Design review: a minibinder for a pyridoxamine 5'-phosphate oxidase-like protein

The starting design is a helical minibinder of 93 residues that lays its third helix across the strands of its target, a pyridoxamine 5'-phosphate oxidase-like protein from Pseudonocardiaceae. Every structure and every verdict on binding here comes from computation, not experiment.

Target sequence: MYDSAGLQVLHREECLRLLSTVSIGRLVYTDRALPVVHPVVYALDGDAVVLRVPEGSATLAARDTIVAFEIDEVEPDLSKGWTVMVVGHLTEILDPEWLARVRRLPLASRGHGKQDHYLAVRLEVVSGRRIP

Starting design: MTREEREAYAEGAREGFEAVYQRVMAEAEDVADPRKRRELKESLRALRASFFRTIDRTLRESGDQRLGFASGVELVQNFFERTLEHNLEAALQ

Structure prediction before any mutation:
Amino acid sequence: MYDSAGLQVLHREECLRLLSTVSIGRLVYTDRALPVVHPVVYALDGDAVVLRVPEGSATLAARDTIVAFEIDEVEPDLSKGWTVMVVGHLTEILDPEWLARVRRLPLASRGHGKQDHYLAVRLEVVSGRRIP
Amino acid sequence: MTREEREAYAEGAREGFEAVYQRVMAEAEDVADPRKRRELKESLRALRASFFRTIDRTLRESGDQRLGFASGVELVQNFFERTLEHNLEAALQ
Repeated sequence: MYDSAGLQVLHREECLRLLSTVSIGRLVYTDRALPVVHPVVYALDGDAVVLRVPEGSATLAARDTIVAFEIDEVEPDLSKGWTVMVVGHLTEILDPEWLARVRRLPLASRGHGKQDHYLAVRLEVVSGRRIP
Repeated sequence: MTREEREAYAEGAREGFEAVYQRVMAEAEDVADPRKRRELKESLRALRASFFRTIDRTLRESGDQRLGFASGVELVQNFFERTLEHNLEAALQ
């Protein structure tokens, strides 16, 4: 299936697979209606993009809002490539069992681990596109 | 993508967003607290202005590569639409 721009539409299952193949994406949230973009290290855990952020960070302050998250790979000659886009709530992970699981993810943070928080971007809207 | 194709694609996104915006703004009248209602409407108008500026900038500054342009517009549209809906839902609680 192709969209109106001629791109291959990726099914959710392929989007999830691609989300597990890279480690850095772009997180988008609003600051007084303006979009702010930050590169972040992430890991996929089930149906959530998981982030580890320091206390007092702008990203932590964006919890309980809608955010977007995007990853891609594109060949230098632009002949091949894909993108996966997620929109959903950014929530703090507070459940002890879930925390125990996500603490094992490769989300290293230096020197401020005591005050780090784990956040989940919920995969509420997932879309993906590939150059055919 | 040609310029004409990019302009048409962006116009579709604007039309889709505007429909969501108008629906959410109408529902904002259901917020009982006048201060919360006013603050919500101000946030919705700001989000609308930000969305249109972002689309205009994308049209002006993106290259013609269809993956970057079309997926970027789709992401921006989805993000702003969901944010409008979230702000309404939060204010109705």

Along helix 3, binder L67 sits among target L7, W82 and I131, binder L75 lies against target A68, E70 and M85, and binder F79 covers target V28 to T30 and I66 to A68. Binder E74 and R82 form salt bridges with target R129 and E124, respectively, while helix 2 meets the target loop at A33. Each step makes one mutation in the parent, the best binder design so far.

1. S to L at position 43 ranks far worse than the parent. This helix 2 serine has no steady contact with the target, yet the leucine variant cannot be placed reliably. The contacts do not explain the loss.

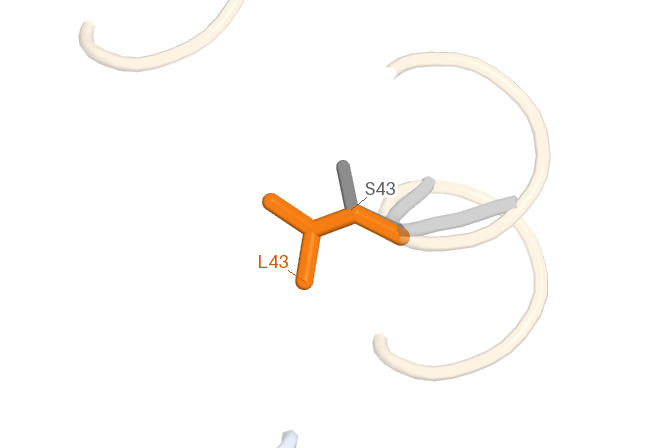
S to L at position 43, overlaid on the parent's pose, with the old side chain gray and the new one orange; target residues, blue in other close-ups, are too distant to appear. These views use one predicted model apiece and draw its polar contacts as dashes; the text counts only contacts that most of the models share.

2. R to I at position 82 is computed to be strongly unfavorable. The helix 3 arginine lies against target I66 and V87 and pairs with target E124; with isoleucine, no dependable complex emerges. A short, branched hydrocarbon probably lacks the reach and charge that suit this spot.

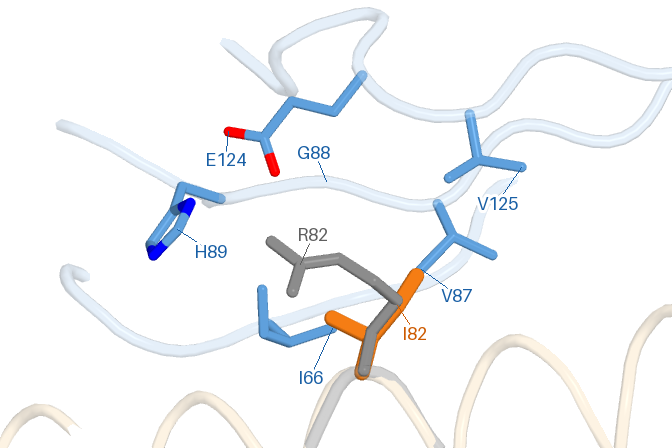
R to I at position 82, overlaid on the parent's pose, with target I66, V87 and E124.

3. L to M at position 75 ranks about the same, so leucine stays. Both side chains reach from helix 3 to target A68, E70 and M85, suggesting that a flexible hydrophobic residue of similar size fills the space equally well.

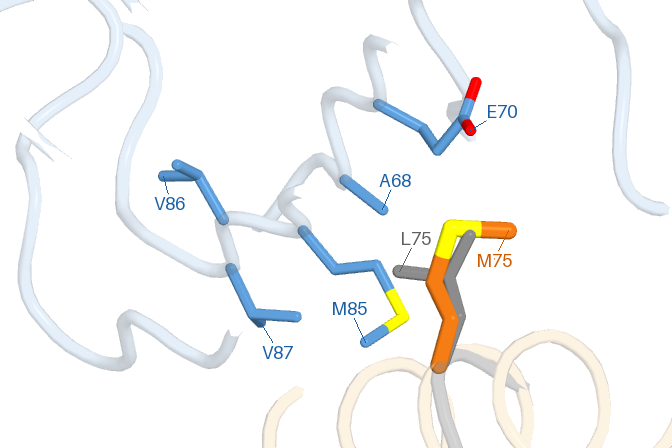
L to M at position 75, beside target A68, E70 and M85.

4. With S to A at position 50, the design is expected to be a much weaker binder. The helix 2 serine touches target A33 and hydrogen-bonds to its backbone. Alanine lacks the hydroxyl and leaves the binding mode uncertain, so that bond may help locate the helix.

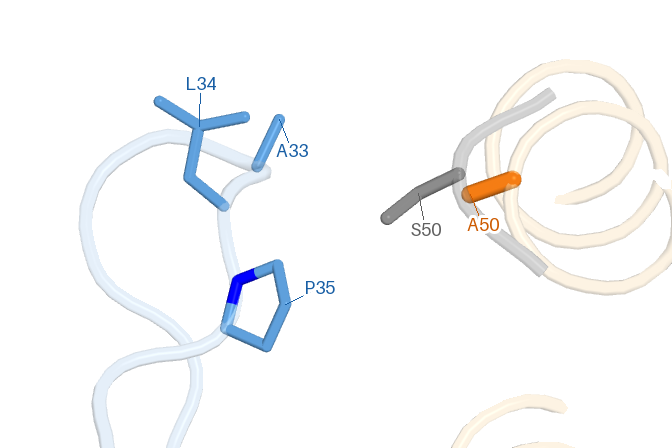
S to A at position 50, near target A33, L34 and P35.

5. Q to D at position 65 ranks better and gives the new parent. Either residue, in the loop before helix 3, touches target L78. Nearby, binder R66 trades packing against target A5 for a hydrogen bond to the target G6 backbone, and binder S71 gains contact with target T83. Aspartate often stabilizes the start of a helix, which could account for these adjustments.

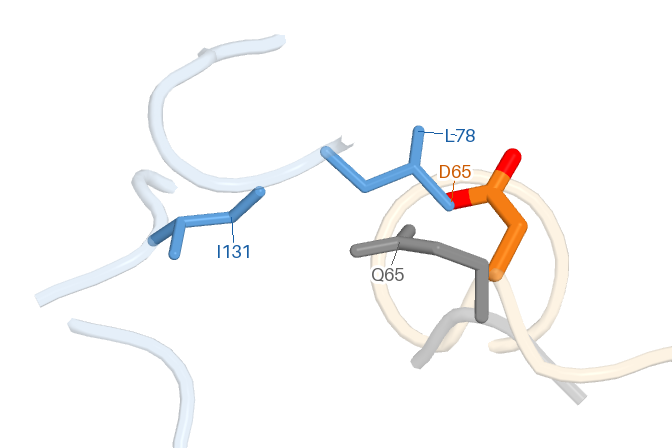
Q to D at position 65, with target L78 and I131.

6. F to D at position 79 ranks far worse. The ring on helix 3 spans target V28 to T30 and I66 to A68, whereas the aspartate variant finds no convincing placement. Losing the ring and bringing a charge onto this largely nonpolar patch are both likely to be costly.

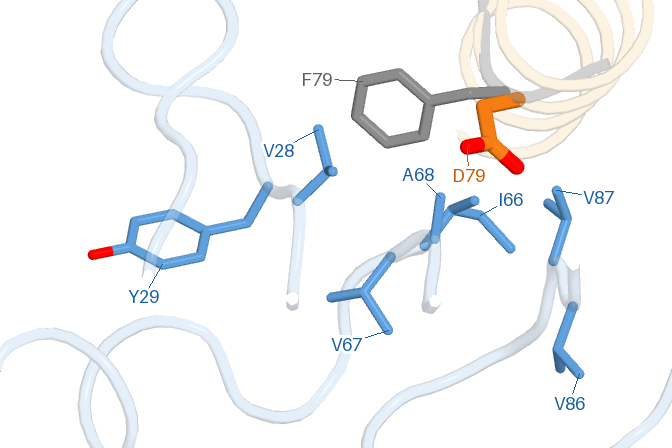
F to D at position 79, overlaid on the parent's pose, with target V28, Y29, I66 and A68.

7. S to Y at position 71 is computed to be highly unfavorable. Tyrosine keeps the helix 3 serine's contacts with target T83 and M85, extends to target S127, G128 and R129, and hydrogen-bonds to S127 and the M85 backbone. However, binder L67 loses target G81, W82 and R129. The bulky ring seems to win its contacts by unseating a neighbor.

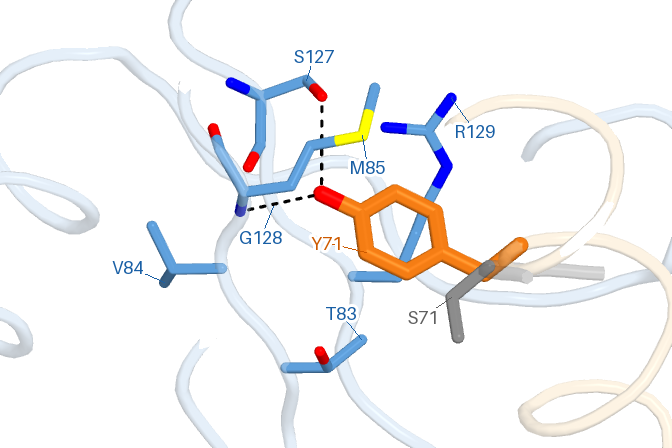
S to Y at position 71, among target T83, M85, S127 and R129.

8. N to T at position 78 is computed to be favorable and is carried forward. The helix 3 asparagine only grazes target V87, V125 and S127. Threonine settles against target M85, V87 and V125, although binder S71 loses contact with M85. Its methyl group plausibly suits this hydrophobic patch better than an amide does.

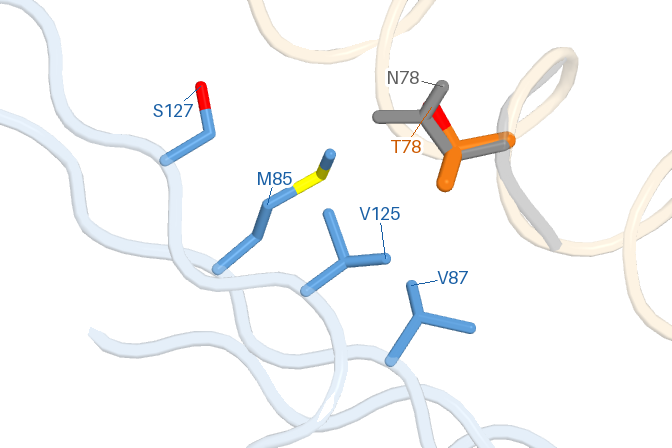
N to T at position 78, facing target M85, V87, V125 and S127.

9. R to K at position 82 leaves the ranking essentially unchanged, and arginine is retained. Lysine still rests on target I66 and V87 but lacks the salt bridge to target E124. Taken with step 2, this suggests that a long, positively charged side chain matters more than that particular pairing.

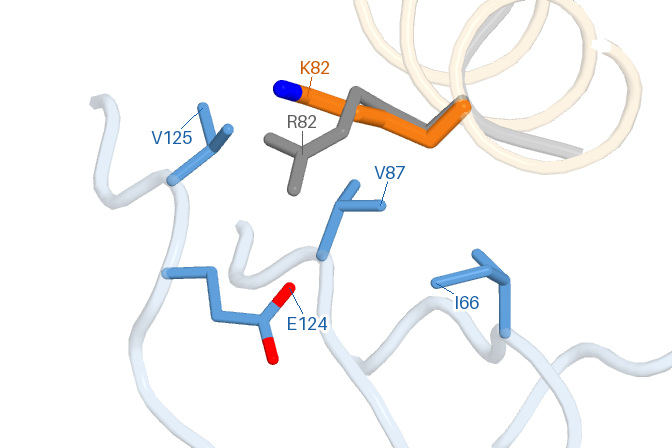
R to K at position 82, with target I66, V87 and E124.

10. L to P at position 75 is expected to give a far weaker binder. Proline keeps contact with target M85 but gives up A68 and E70. Binder R66 also loses its hold on target A5 and L7, and binder L67 leaves target G81, consistent with proline distorting helix 3.

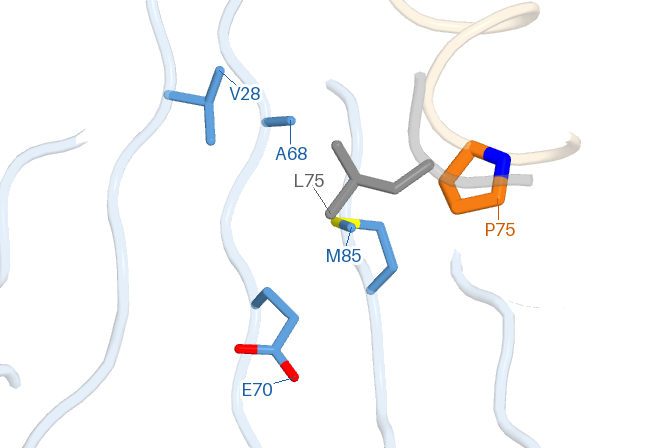
L to P at position 75, near target V28, A68, E70 and M85.

11. The variant with F to V at position 79 ranks much worse. Valine reaches only target A68 and V87, in place of the ring's broad footprint. New contacts from binder S50, L75 and F80 to target A33, V28 and T30, respectively, do not compensate. Hydrophobicity without the ring's size appears insufficient.

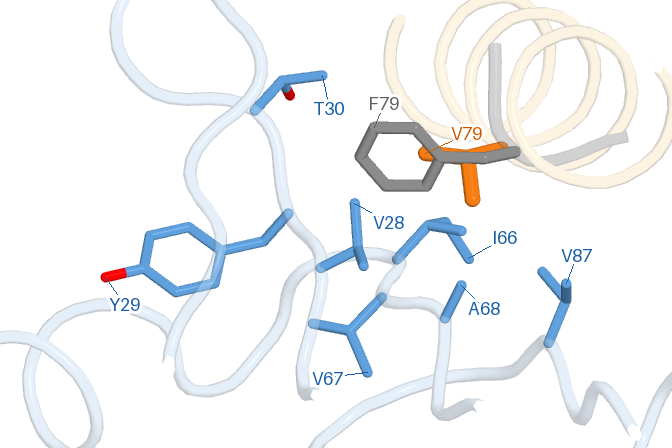
F to V at position 79, with target V28, Y29, T30, I66, A68 and V87.

12. A to V at position 70 is expected to make a stronger binder, which becomes the parent. Alanine, early in helix 3, scarcely reaches target A5 and L7, while valine rests against L7. The added methyl groups probably close a small hydrophobic gap beside this target loop.

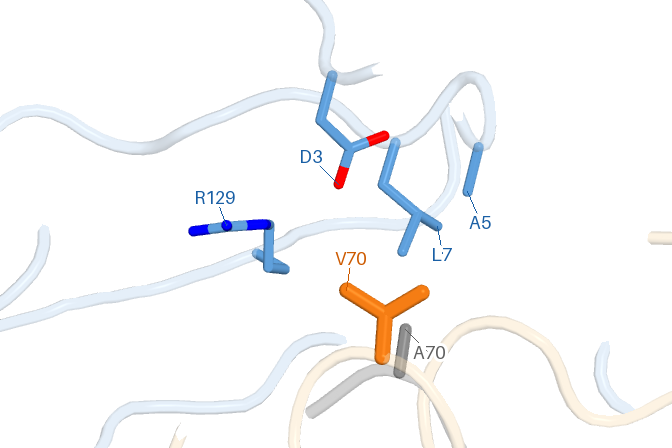
A to V at position 70, beside target D3, A5, L7 and R129.

13. T to E at position 54 is computed to be roughly neutral and is not kept. Glutamate on helix 2 lies against target P35, which threonine only brushes. The closer contact apparently adds little.

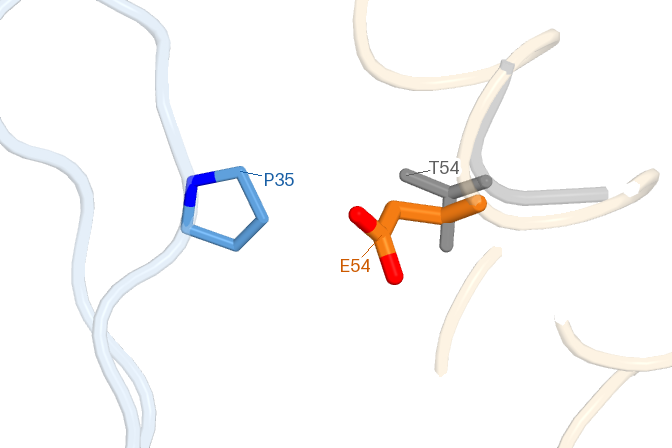
T to E at position 54, next to target P35.

14. R to W at position 66 ranks worse. At the start of helix 3, arginine touches target L7 and hydrogen-bonds to the backbone of target A5 and G6. Tryptophan keeps L7 and adds target P132 but loses those bonds, which seem worth more than the extra nonpolar contact.

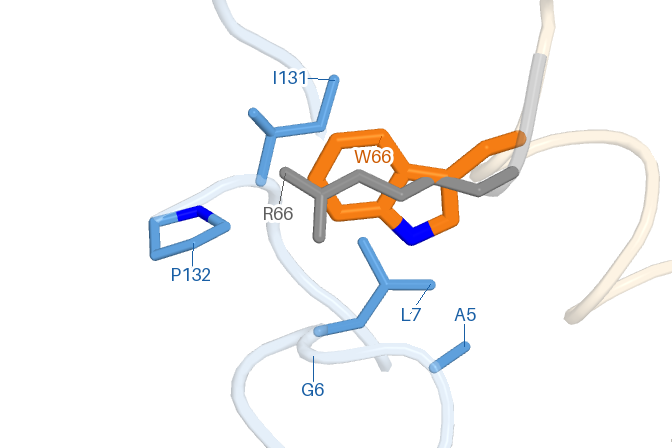
R to W at position 66, with target A5, G6, L7 and P132.

15. S to T at position 50 is computed to be very unfavorable. Threonine preserves the hydrogen bond to the target A33 backbone and also meets target P35, while binder F80 loses its contact with P35. The extra methyl group may crowd this junction; together with step 4, that points to a need for both a hydroxyl and small size.

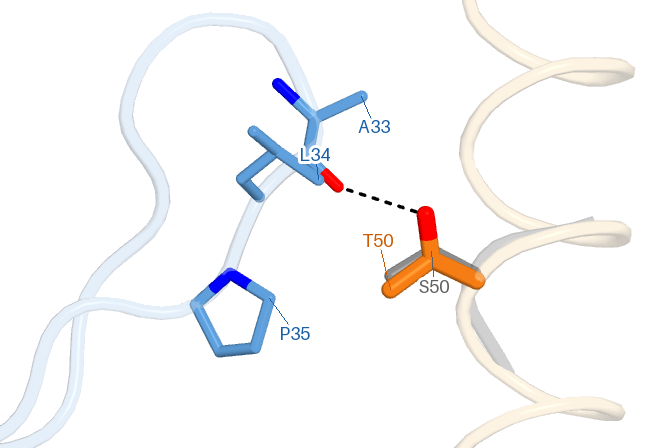
S to T at position 50, alongside target A33, L34 and P35.

16. L to F at position 75 ranks far worse. The ring retains target A68, E70 and M85 and adds V28. Binder S71 gains a hydrogen bond to target T83, but binder H86 loses its bond to the target D64 backbone. An oversized side chain here may shift how the whole helix sits.

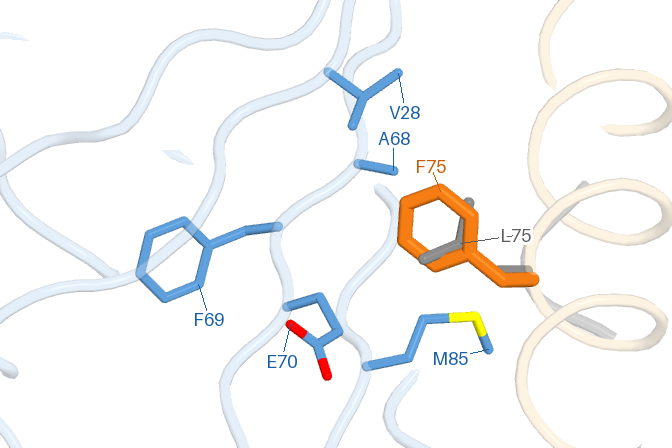
L to F at position 75, among target V28, A68, E70 and M85.

17. L to M at position 75, now in the current parent, again ranks about level, and leucine remains. Contacts with target A68, E70 and M85 are preserved. Methionine can presumably adapt to this space in a way that the rigid phenylalanine ring cannot.

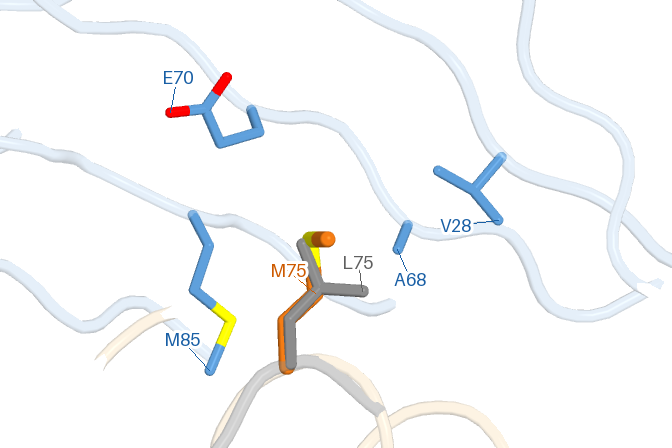
L to M at position 75, with target V28, A68, E70 and M85.

18. After F to D at position 80, a much weaker binder is expected. The helix 3 phenylalanine leans on target P35, whereas aspartate makes no lasting target contact. Binder L47 and S50 lose their packing and hydrogen bond at target A33, and binder F79 loses target T30. The ring may therefore brace both helices against this edge of the site.

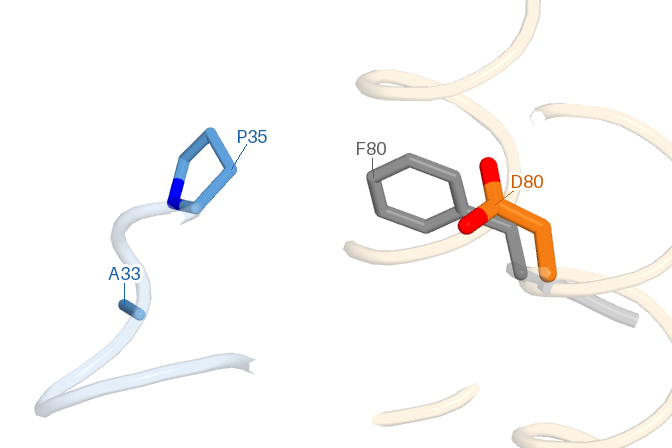
F to D at position 80, near target A33 and P35.

19. T to V at position 78 ranks on a par with the parent, so threonine stays. The similarly shaped valine meets the same target residues, M85, V87 and V125. This implies that the gain in step 8 comes from compact, branched packing and does not need the hydroxyl.

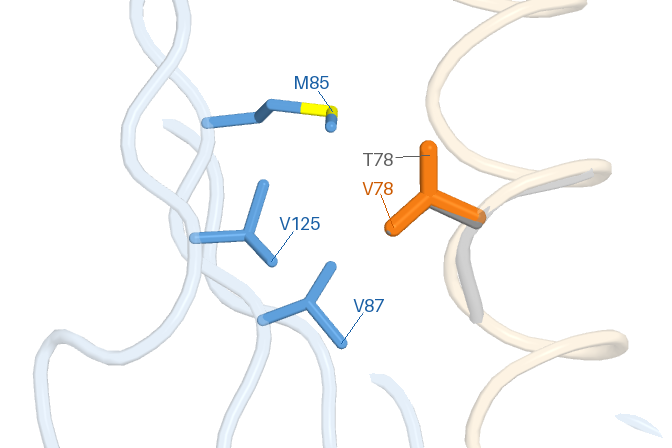
T to V at position 78, facing target M85, V87 and V125.

The best design is the parent established in step 12. It carries Q to D at position 65, A to V at position 70 and N to T at position 78. It ranks far better than the start, and its interface is predicted with confidence.

Final design: MTREEREAYAEGAREGFEAVYQRVMAEAEDVADPRKRRELKESLRALRASFFRTIDRTLRESGDDRLGFVSGVELVQTFFERTLEHNLEAALQ

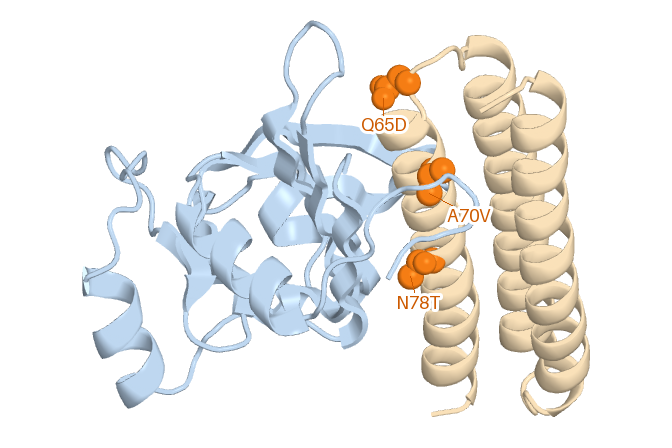
The whole final complex, with the target pale blue, the binder pale orange and the side chains that differ from the start as orange spheres.

The predictions favor a binder whose helix lies along the target's strands with closely sized hydrophobic side chains. At its center, they prefer phenylalanine at position 79 for the patch around target V28 and I66, leucine or methionine at 75 over target A68 and M85, and threonine or valine at 78 against target V87 and V125. Phenylalanine at 80 and serine at 50 hold the edge formed by target P35 and A33.

Toward the start of that helix, the favored residues are aspartate at 65, arginine at 66 for the backbone of target A5 and G6, valine at 70 for target L7, and a small residue at 71. Farther along, arginine or lysine suits position 82, where the salt bridge to target E124 appears dispensable and is absent from the final model. Binder L67, E74 and H86 also carry contacts, but alternatives there are untested.

The predictions disfavor aspartate in place of either interface phenylalanine, short branched residues at 79 or 82, proline at 75, alanine or threonine at 50, and leucine at 43. They also argue against the aromatic replacements tried at 66, 71 and 75, each of which reaches new target surface while existing contacts are lost.